# Fitting a Nanobody to a Bacterial SET Domain-Containing Protein

A surface that mixes aromatic and aliphatic side chains with exposed backbone and acidic groups sets a binder a double problem. Nonpolar atoms must be covered closely, while polar atoms stripped of water need new partners. Here a nanobody faced such a site on a bacterial SET domain-containing protein. All structures and changes in binding were computed, not measured.

Target sequence: MAGNDGFSPGGYLLACCKYRTKEEILELFRSLGVKYISRSRVDWEPLFSIPLDRTPYYLANKEGFERLAAVYGNHIRNAAMAPVYIKKVNDTIGLGVFAAAPIDAGEFIGEYAGVVQVAGKHTVTYTSENGYESDYSWYYLDSPQGAPPLEINGRLEGNEMRFVNHGTAPNLNVEHTIVDGQWVLFFTAARQIAKDEQLLISYGEEYWDGGYRTMAEQTDPAAVCHGKG

Starting nanobody: DVQLVESGGGLVQAGGSLRLSCAASGFTFSDHDIYWGRQAPGKGREWVSGITKDGSGTAYASSVKGRFTISRDNAKNTLYLQMNNLKPEDTALYYCARLGSTLKGRLYWGQGTQVTVSS

Numbering runs sequentially along each chain and follows no antibody scheme. In the starting model, the binder's third complementarity-determining loop (CDR3) lay against the target strand carrying Trp138 and Tyr139 and reached Glu206 in a target helix. CDR1 and CDR2 met the target loop from Ser143 to Pro149. Each step edited the running best and was compared with it.

## Step 1: Thr52Ser, Leu99Ala, Lys104Phe and Leu107Ile

These edits sharply lowered predicted affinity. In CDR2, Thr52 had rested on target Gln145. In CDR3, Leu99 and Leu107 had covered target Tyr139, while Lys104 hydrogen-bonded to the backbone of target Asp135 and Ser137.

The variant could not be placed reliably, so its contacts were unknown. Phenylalanine cannot replace lysine's hydrogen bonds, and alanine offers little surface, so either may have contributed. The starting design remained the running best.

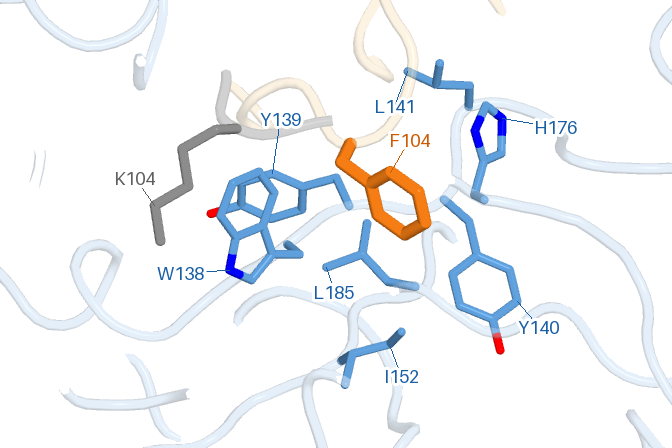
Lys104Phe is overlaid on the earlier pose, with the old side chain gray, the new one orange and target residues, including Trp138, Tyr139 and His176, blue. Only one of the repeated predictions is pictured each time, with dashes for its possible hydrogen bonds; only those that persist from model to model count as bonds in the text.

## Step 2: Asp33Asn, Ala59Thr, Leu99Val and Leu103Trp

For predicted binding, this combination was beneficial. In CDR3, Trp103 kept leucine's backbone hydrogen bond to target Tyr139 and its packing against Trp138, Leu141, His176 and Leu185. The larger residue also packed against target Tyr139, Tyr140, Ile152 and Trp183, and hydrogen-bonded to His176. Val99 preserved the contacts with target Tyr139 and Pro149.

Where their predecessors had only grazed the target, Asn33 in CDR1 and Thr59 in CDR2 hydrogen-bonded to its backbone at Ser143 and Gly146, respectively. An indole plausibly suited a roomy, largely nonpolar pocket containing a histidine, although no edit was tested alone. All four were carried forward.

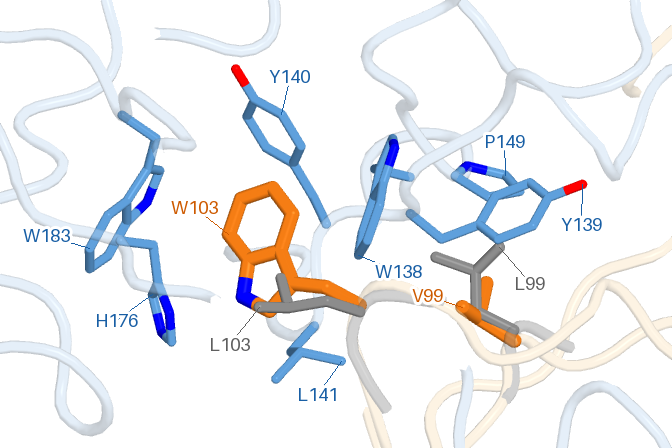
Leu103Trp and Leu99Val are shown with target residues including Trp138, Tyr139, Pro149 and His176.

## Step 3: Tyr35Gln and Ser101Leu

The predicted outcome was a large loss of affinity. Tyr35 in CDR1 had hydrogen-bonded to target Ser143 and lain against Pro148 and Pro149, while Ser101 in CDR3 had made a backbone hydrogen bond with target Glu206. No dependable pose emerged. Glutamine may have been too polar for its surroundings, or leucine awkward beside the glutamate. Neither edit was kept.

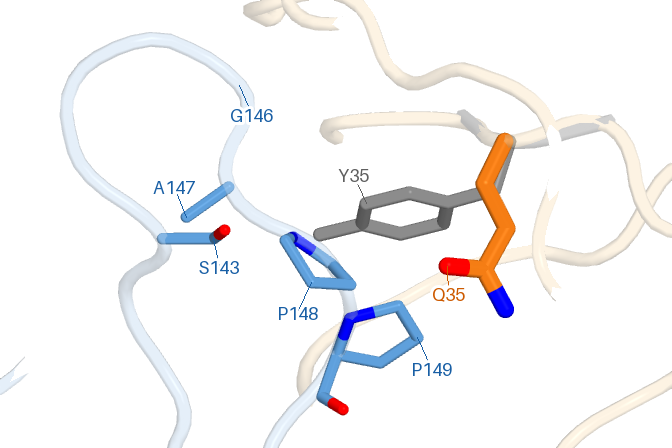
Tyr35Gln is overlaid on the earlier pose near target Ser143, Pro148 and Pro149.

## Step 4: Thr59Ala, Trp103Arg, Lys104Leu and Leu107Ile

Together, these edits greatly reduced modelled affinity. They removed the hydroxyl facing target Gly146, the indole in the pocket and the ammonium group that had engaged the backbone of target Ser134, Asp135 and Ser137. They also reshaped the side chain touching target Ala119 and Tyr139. With no trustworthy pose, the damage could not be apportioned, and the step 2 design stood.

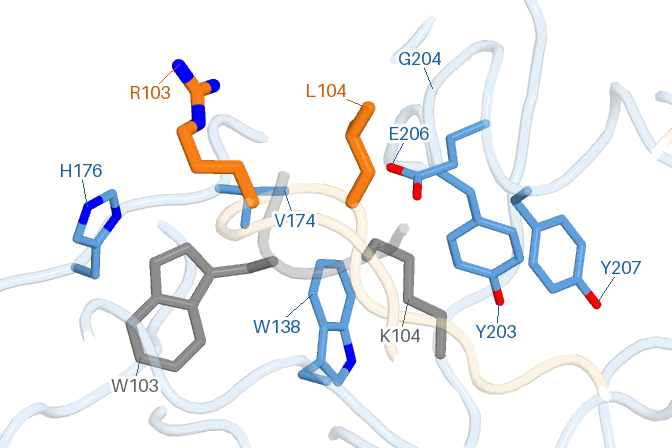
Trp103Arg and Lys104Leu appear with target residues including Trp138, His176 and Tyr203.

## Step 5: Lys104Glu and Leu107Trp

For computed binding, this pair was strongly detrimental. Besides bonding to backbone, binder Lys104 had lain against target Trp138, Tyr203 and Tyr207. Carbonyl oxygens and aromatic faces generally welcome a cation, so a carboxylate was probably a poor match. Tryptophan may also have crowded the place beside target Ala119 and Tyr139 that Leu107 had occupied. The pose was too uncertain to check either idea, and both edits were dropped.

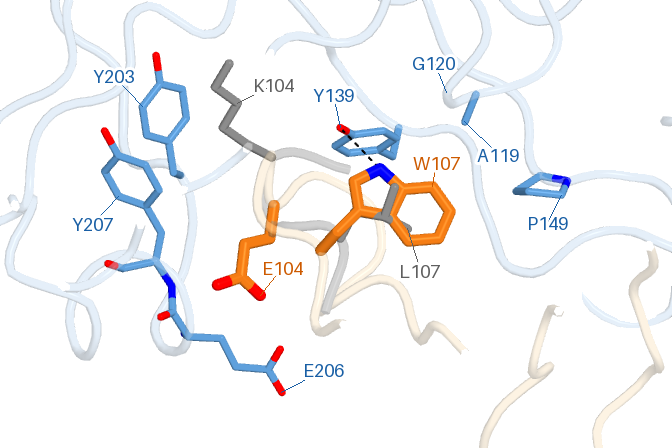
Lys104Glu and Leu107Trp appear with target residues including Ala119, Tyr139, Tyr203 and Tyr207.

## Step 6: Tyr35Arg and Gly50Ser

The prediction was a steep loss of affinity. Arginine put a charge where binder Tyr35 had covered target Pro148 and Pro149, and serine added a side chain where Gly50 in CDR2 had skimmed target Gly146. Partial burial of that charge, or crowding, might explain why no convincing complex was found. The running best was unchanged.

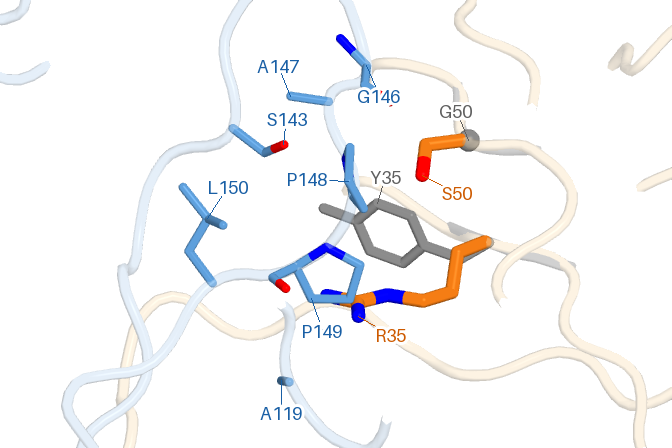
Tyr35Arg and Gly50Ser are overlaid on the earlier pose near target Ser143, Gly146, Pro148 and Pro149.

## Step 7: Trp103Arg and Leu107Ile

These edits lowered predicted affinity. Binder Arg103 retained the backbone bond to target Tyr139 and touched Trp138, Leu141 and Val174, but gave up tryptophan's other contacts, including the bond to His176. Ile107 met the same partners as leucine. The pose shifted, and hydrogen bonds were lost from binder Asn33 to target Ser143 and from binder Lys104 to target Ser134 and Ser137.

A flexible cation probably filled the pocket less well than an indole. Step 4 had included both edits and fared worse still, which implicated its additional Lys104Leu or Thr59Ala. Nothing was carried forward.

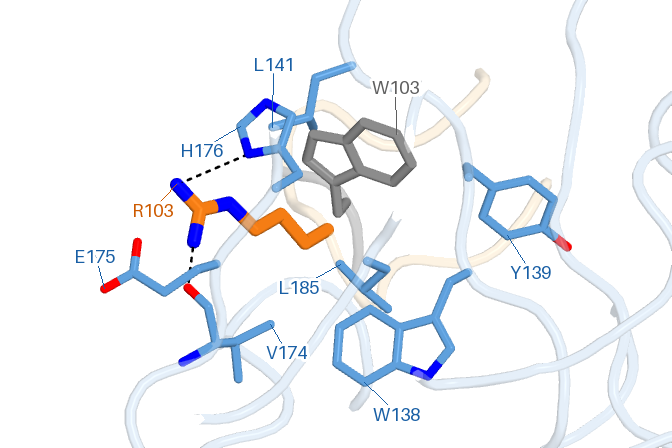
Trp103Arg is shown among target residues including Trp138, Leu141, Val174 and His176.

## Step 8: Gly57Ser, Thr102Gly, Trp103Arg and Lys104Pro

For modelled binding, this set was severely detrimental. Gly57 in CDR2 had only brushed target Gln145 and Gly146, whereas binder residues 102 to 104 had engaged target Glu206, the pocket and the backbone around Asp135. Glycine loosens a loop and proline restricts it, so CDR3 may have changed shape as well as losing its indole and ammonium groups. No reliable pose was available to show this, and the set was discarded.

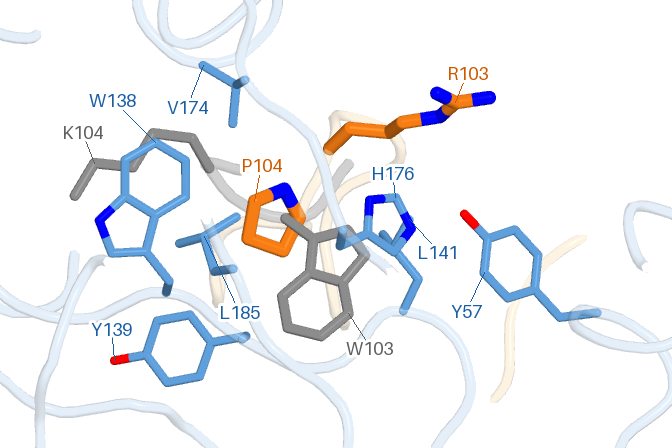
Trp103Arg and Lys104Pro appear with target residues including Trp138, Tyr139 and His176.

## Step 9: Trp103Leu and Gly105Ile

The computed outcome was a large fall in affinity. Leucine returned the pocket residue to its smaller starting form, while isoleucine replaced a CDR3 glycine that had lightly touched target Tyr139, Glu206 and Tyr207. The variant's placement was unresolved. Because Leu103 had supported a pose in the starting design, suspicion fell partly on Ile105, whose branched bulk may not have fitted the loop. The step 2 design was retained.

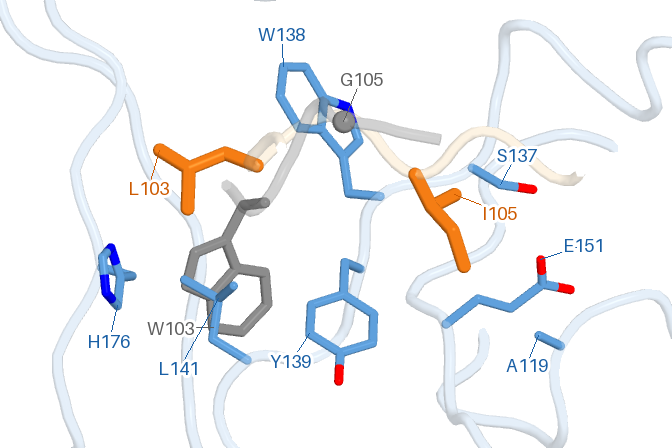
Trp103Leu and Gly105Ile appear with target residues including Ser137, Trp138, Tyr139 and Leu141.

## Step 10: Val99Leu, Ser101Asp, Trp103Met and Gly105Ser

These CDR3 edits reduced expected affinity. Met103 kept the backbone bond to target Tyr139 and some packing, but lost target Trp138, Tyr140, Ile152 and Trp183, along with the hydrogen bond to His176. Asp101 preserved the backbone bond to target Glu206 while bringing like charges together.

Binder Leu99 kept valine's partners, Ser105 leaned on target Glu206, and Lys104 lost its bond to target Ser134. An underfilled pocket and charge repulsion were both plausible costs. None of the edits was kept.

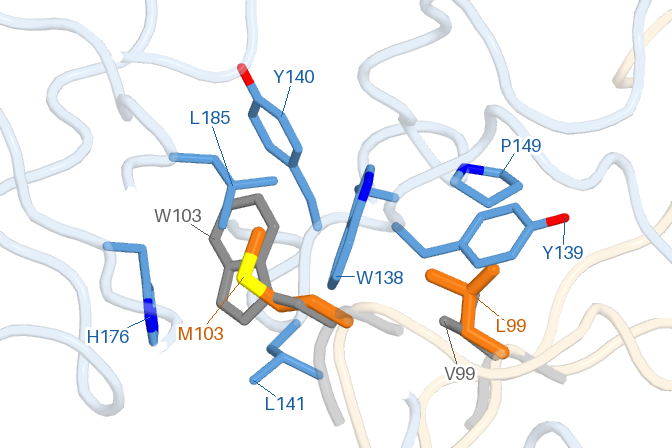
Trp103Met and Val99Leu are shown with target residues including Tyr139, Leu141, Pro149 and His176.

## Step 11: Thr59Ala and Trp103Met

For predicted binding, this pair was detrimental. Binder Ala59 still touched target Gly146 but lost the hydrogen bond to it and the contact with Ala147. Met103 held its backbone bond yet packed only against target Leu141, His176 and Leu185. Binder Ser56 gained a backbone hydrogen bond with target Gln145, while Lys104 again released target Ser134. Both smaller side chains seemed to sacrifice useful contact, and the running best stayed as it was.

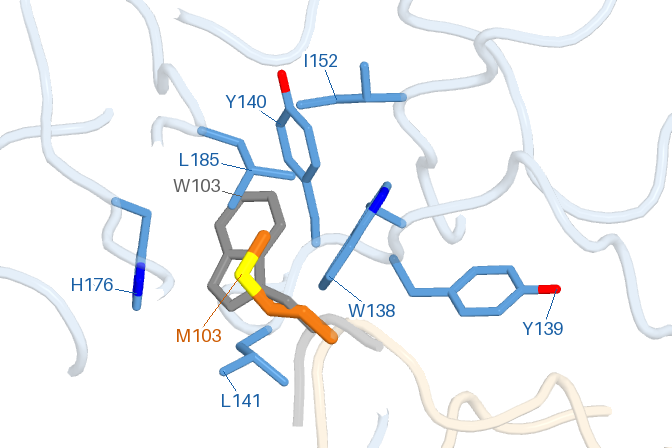
Trp103Met is shown among target residues including Trp138, Leu141, His176 and Leu185.

## Step 12: Tyr35Arg and Gly57Tyr

The modelled outcome was a major loss of affinity. Arginine again replaced the binder ring beside target Pro148 and Pro149, and tyrosine added bulk to CDR2 near target Gln145 and Gly146. The complex could not be modelled with confidence. The resemblance to step 6 suggested that arginine was unsuitable at position 35, though it had a companion edit each time. The pair was set aside.

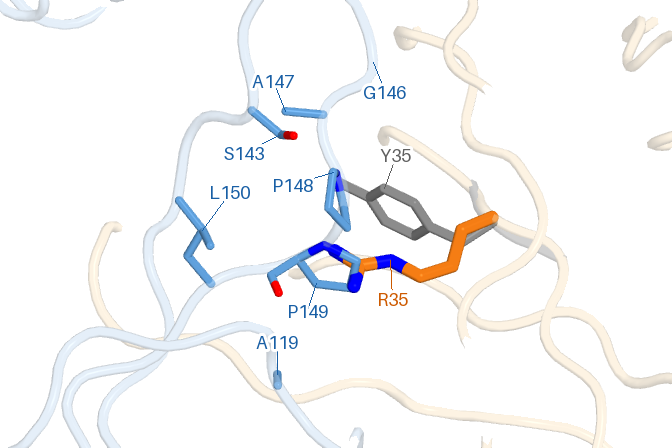
Tyr35Arg is overlaid on the earlier pose beside target Ser143, Pro148 and Pro149.

## Step 13: Arg98Ala and Gly100Ser

These CDR3 edits left predicted affinity about the same. Arg98's salt bridge to target Glu206 disappeared, and alanine made no lasting contact. Ser100, where glycine had scarcely reached the target, hydrogen-bonded to that glutamate and rested on target Tyr139.

Binder Ser101 and Arg106 gained hydrogen bonds to target Glu206 and the Tyr207 backbone, respectively. Meanwhile, binder Asn33 lost its bond to target Ser143, and Thr52 and Trp103 lost their packing on target Gln145 and Trp183. Gains and losses apparently cancelled, and the edits were not adopted.

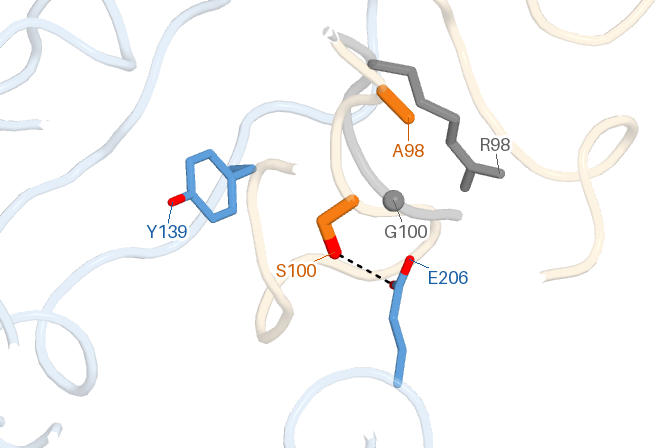
Gly100Ser and Arg98Ala are shown with target Tyr139 and Glu206.

## Step 14: His32Tyr and Tyr35Ile

For computed binding, these CDR1 edits were beneficial. Tyr32 packed against target Glu206, whereas histidine had found no steady partner. Ile35 gave up tyrosine's contacts with target Ser143, Pro148 and Pro149, and only grazed Ala119, Gly120 and Val124.

The pose shifted. Binder Asn33 exchanged its bond to the target Ser143 backbone for packing on Pro149, and binder Thr52 left target Gln145. In the framework, Arg45 gained target Val124, and Trp47 traded target Pro148 for Gly120. Tyr35 was thus replaceable in this setting, perhaps because a compact nonpolar residue allowed a different seating, but the contacts alone did not explain the gain. Both edits were kept.

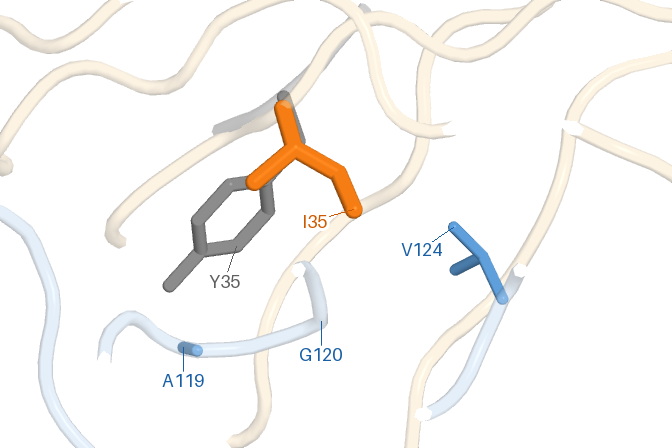
Tyr35Ile is shown near target Ala119, Gly120 and Val124, with the old binder laid onto the new pose.

## The resulting design

The step 14 design was the best overall, carrying His32Tyr, Asp33Asn, Tyr35Ile, Ala59Thr, Leu99Val and Leu103Trp. Its predicted binding was far better than that of the start, although its interface was modelled with only moderate confidence.

Final sequence: DVQLVESGGGLVQAGGSLRLSCAASGFTFSDYNIIWGRQAPGKGREWVSGITKDGSGTTYASSVKGRFTISRDNAKNTLYLQMNNLKPEDTALYYCARVGSTWKGRLYWGQGTQVTVSS

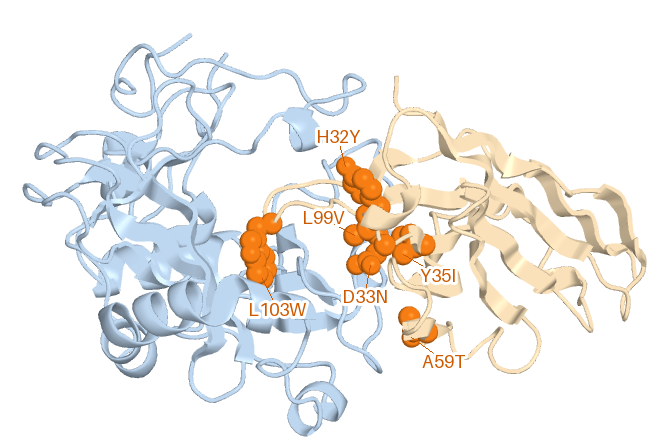
The whole final complex is shown with the target pale blue, the binder pale orange and side chains that differ from the start as orange spheres.

## What the predictions favored

At the center of the interface, the predictions favored a large aromatic residue beside a cation. Binder Trp103 filled the pocket around target Trp138, Leu141 and Leu185 and hydrogen-bonded to His176, and variants replacing it with leucine, methionine or arginine all fared worse. Binder Lys104 joined target backbone groups amid aromatic rings, and every variant lacking it fared far worse. Both preferences were inferred from combined edits.

Around this center, the favored binder offered nonpolar Val99 to target Tyr139, small polar Asn33 and Thr59 to the target loop from Ser143 to Pro149, and Tyr32 paired with compact, nonpolar Ile35. The target's acidic edge suited hydrogen-bond donors and cations: in the final model, binder Ser101 bonded to target Glu206, while Arg98 and Arg106 formed salt bridges with target Asp209. Arg98 had nonetheless been replaceable when Ser100 came with the change.

With the same caution about combined edits, the predictions argued against arginine or glutamine at binder position 35, a bulky branched residue at 105, and an acidic side chain at 101 beside target Glu206.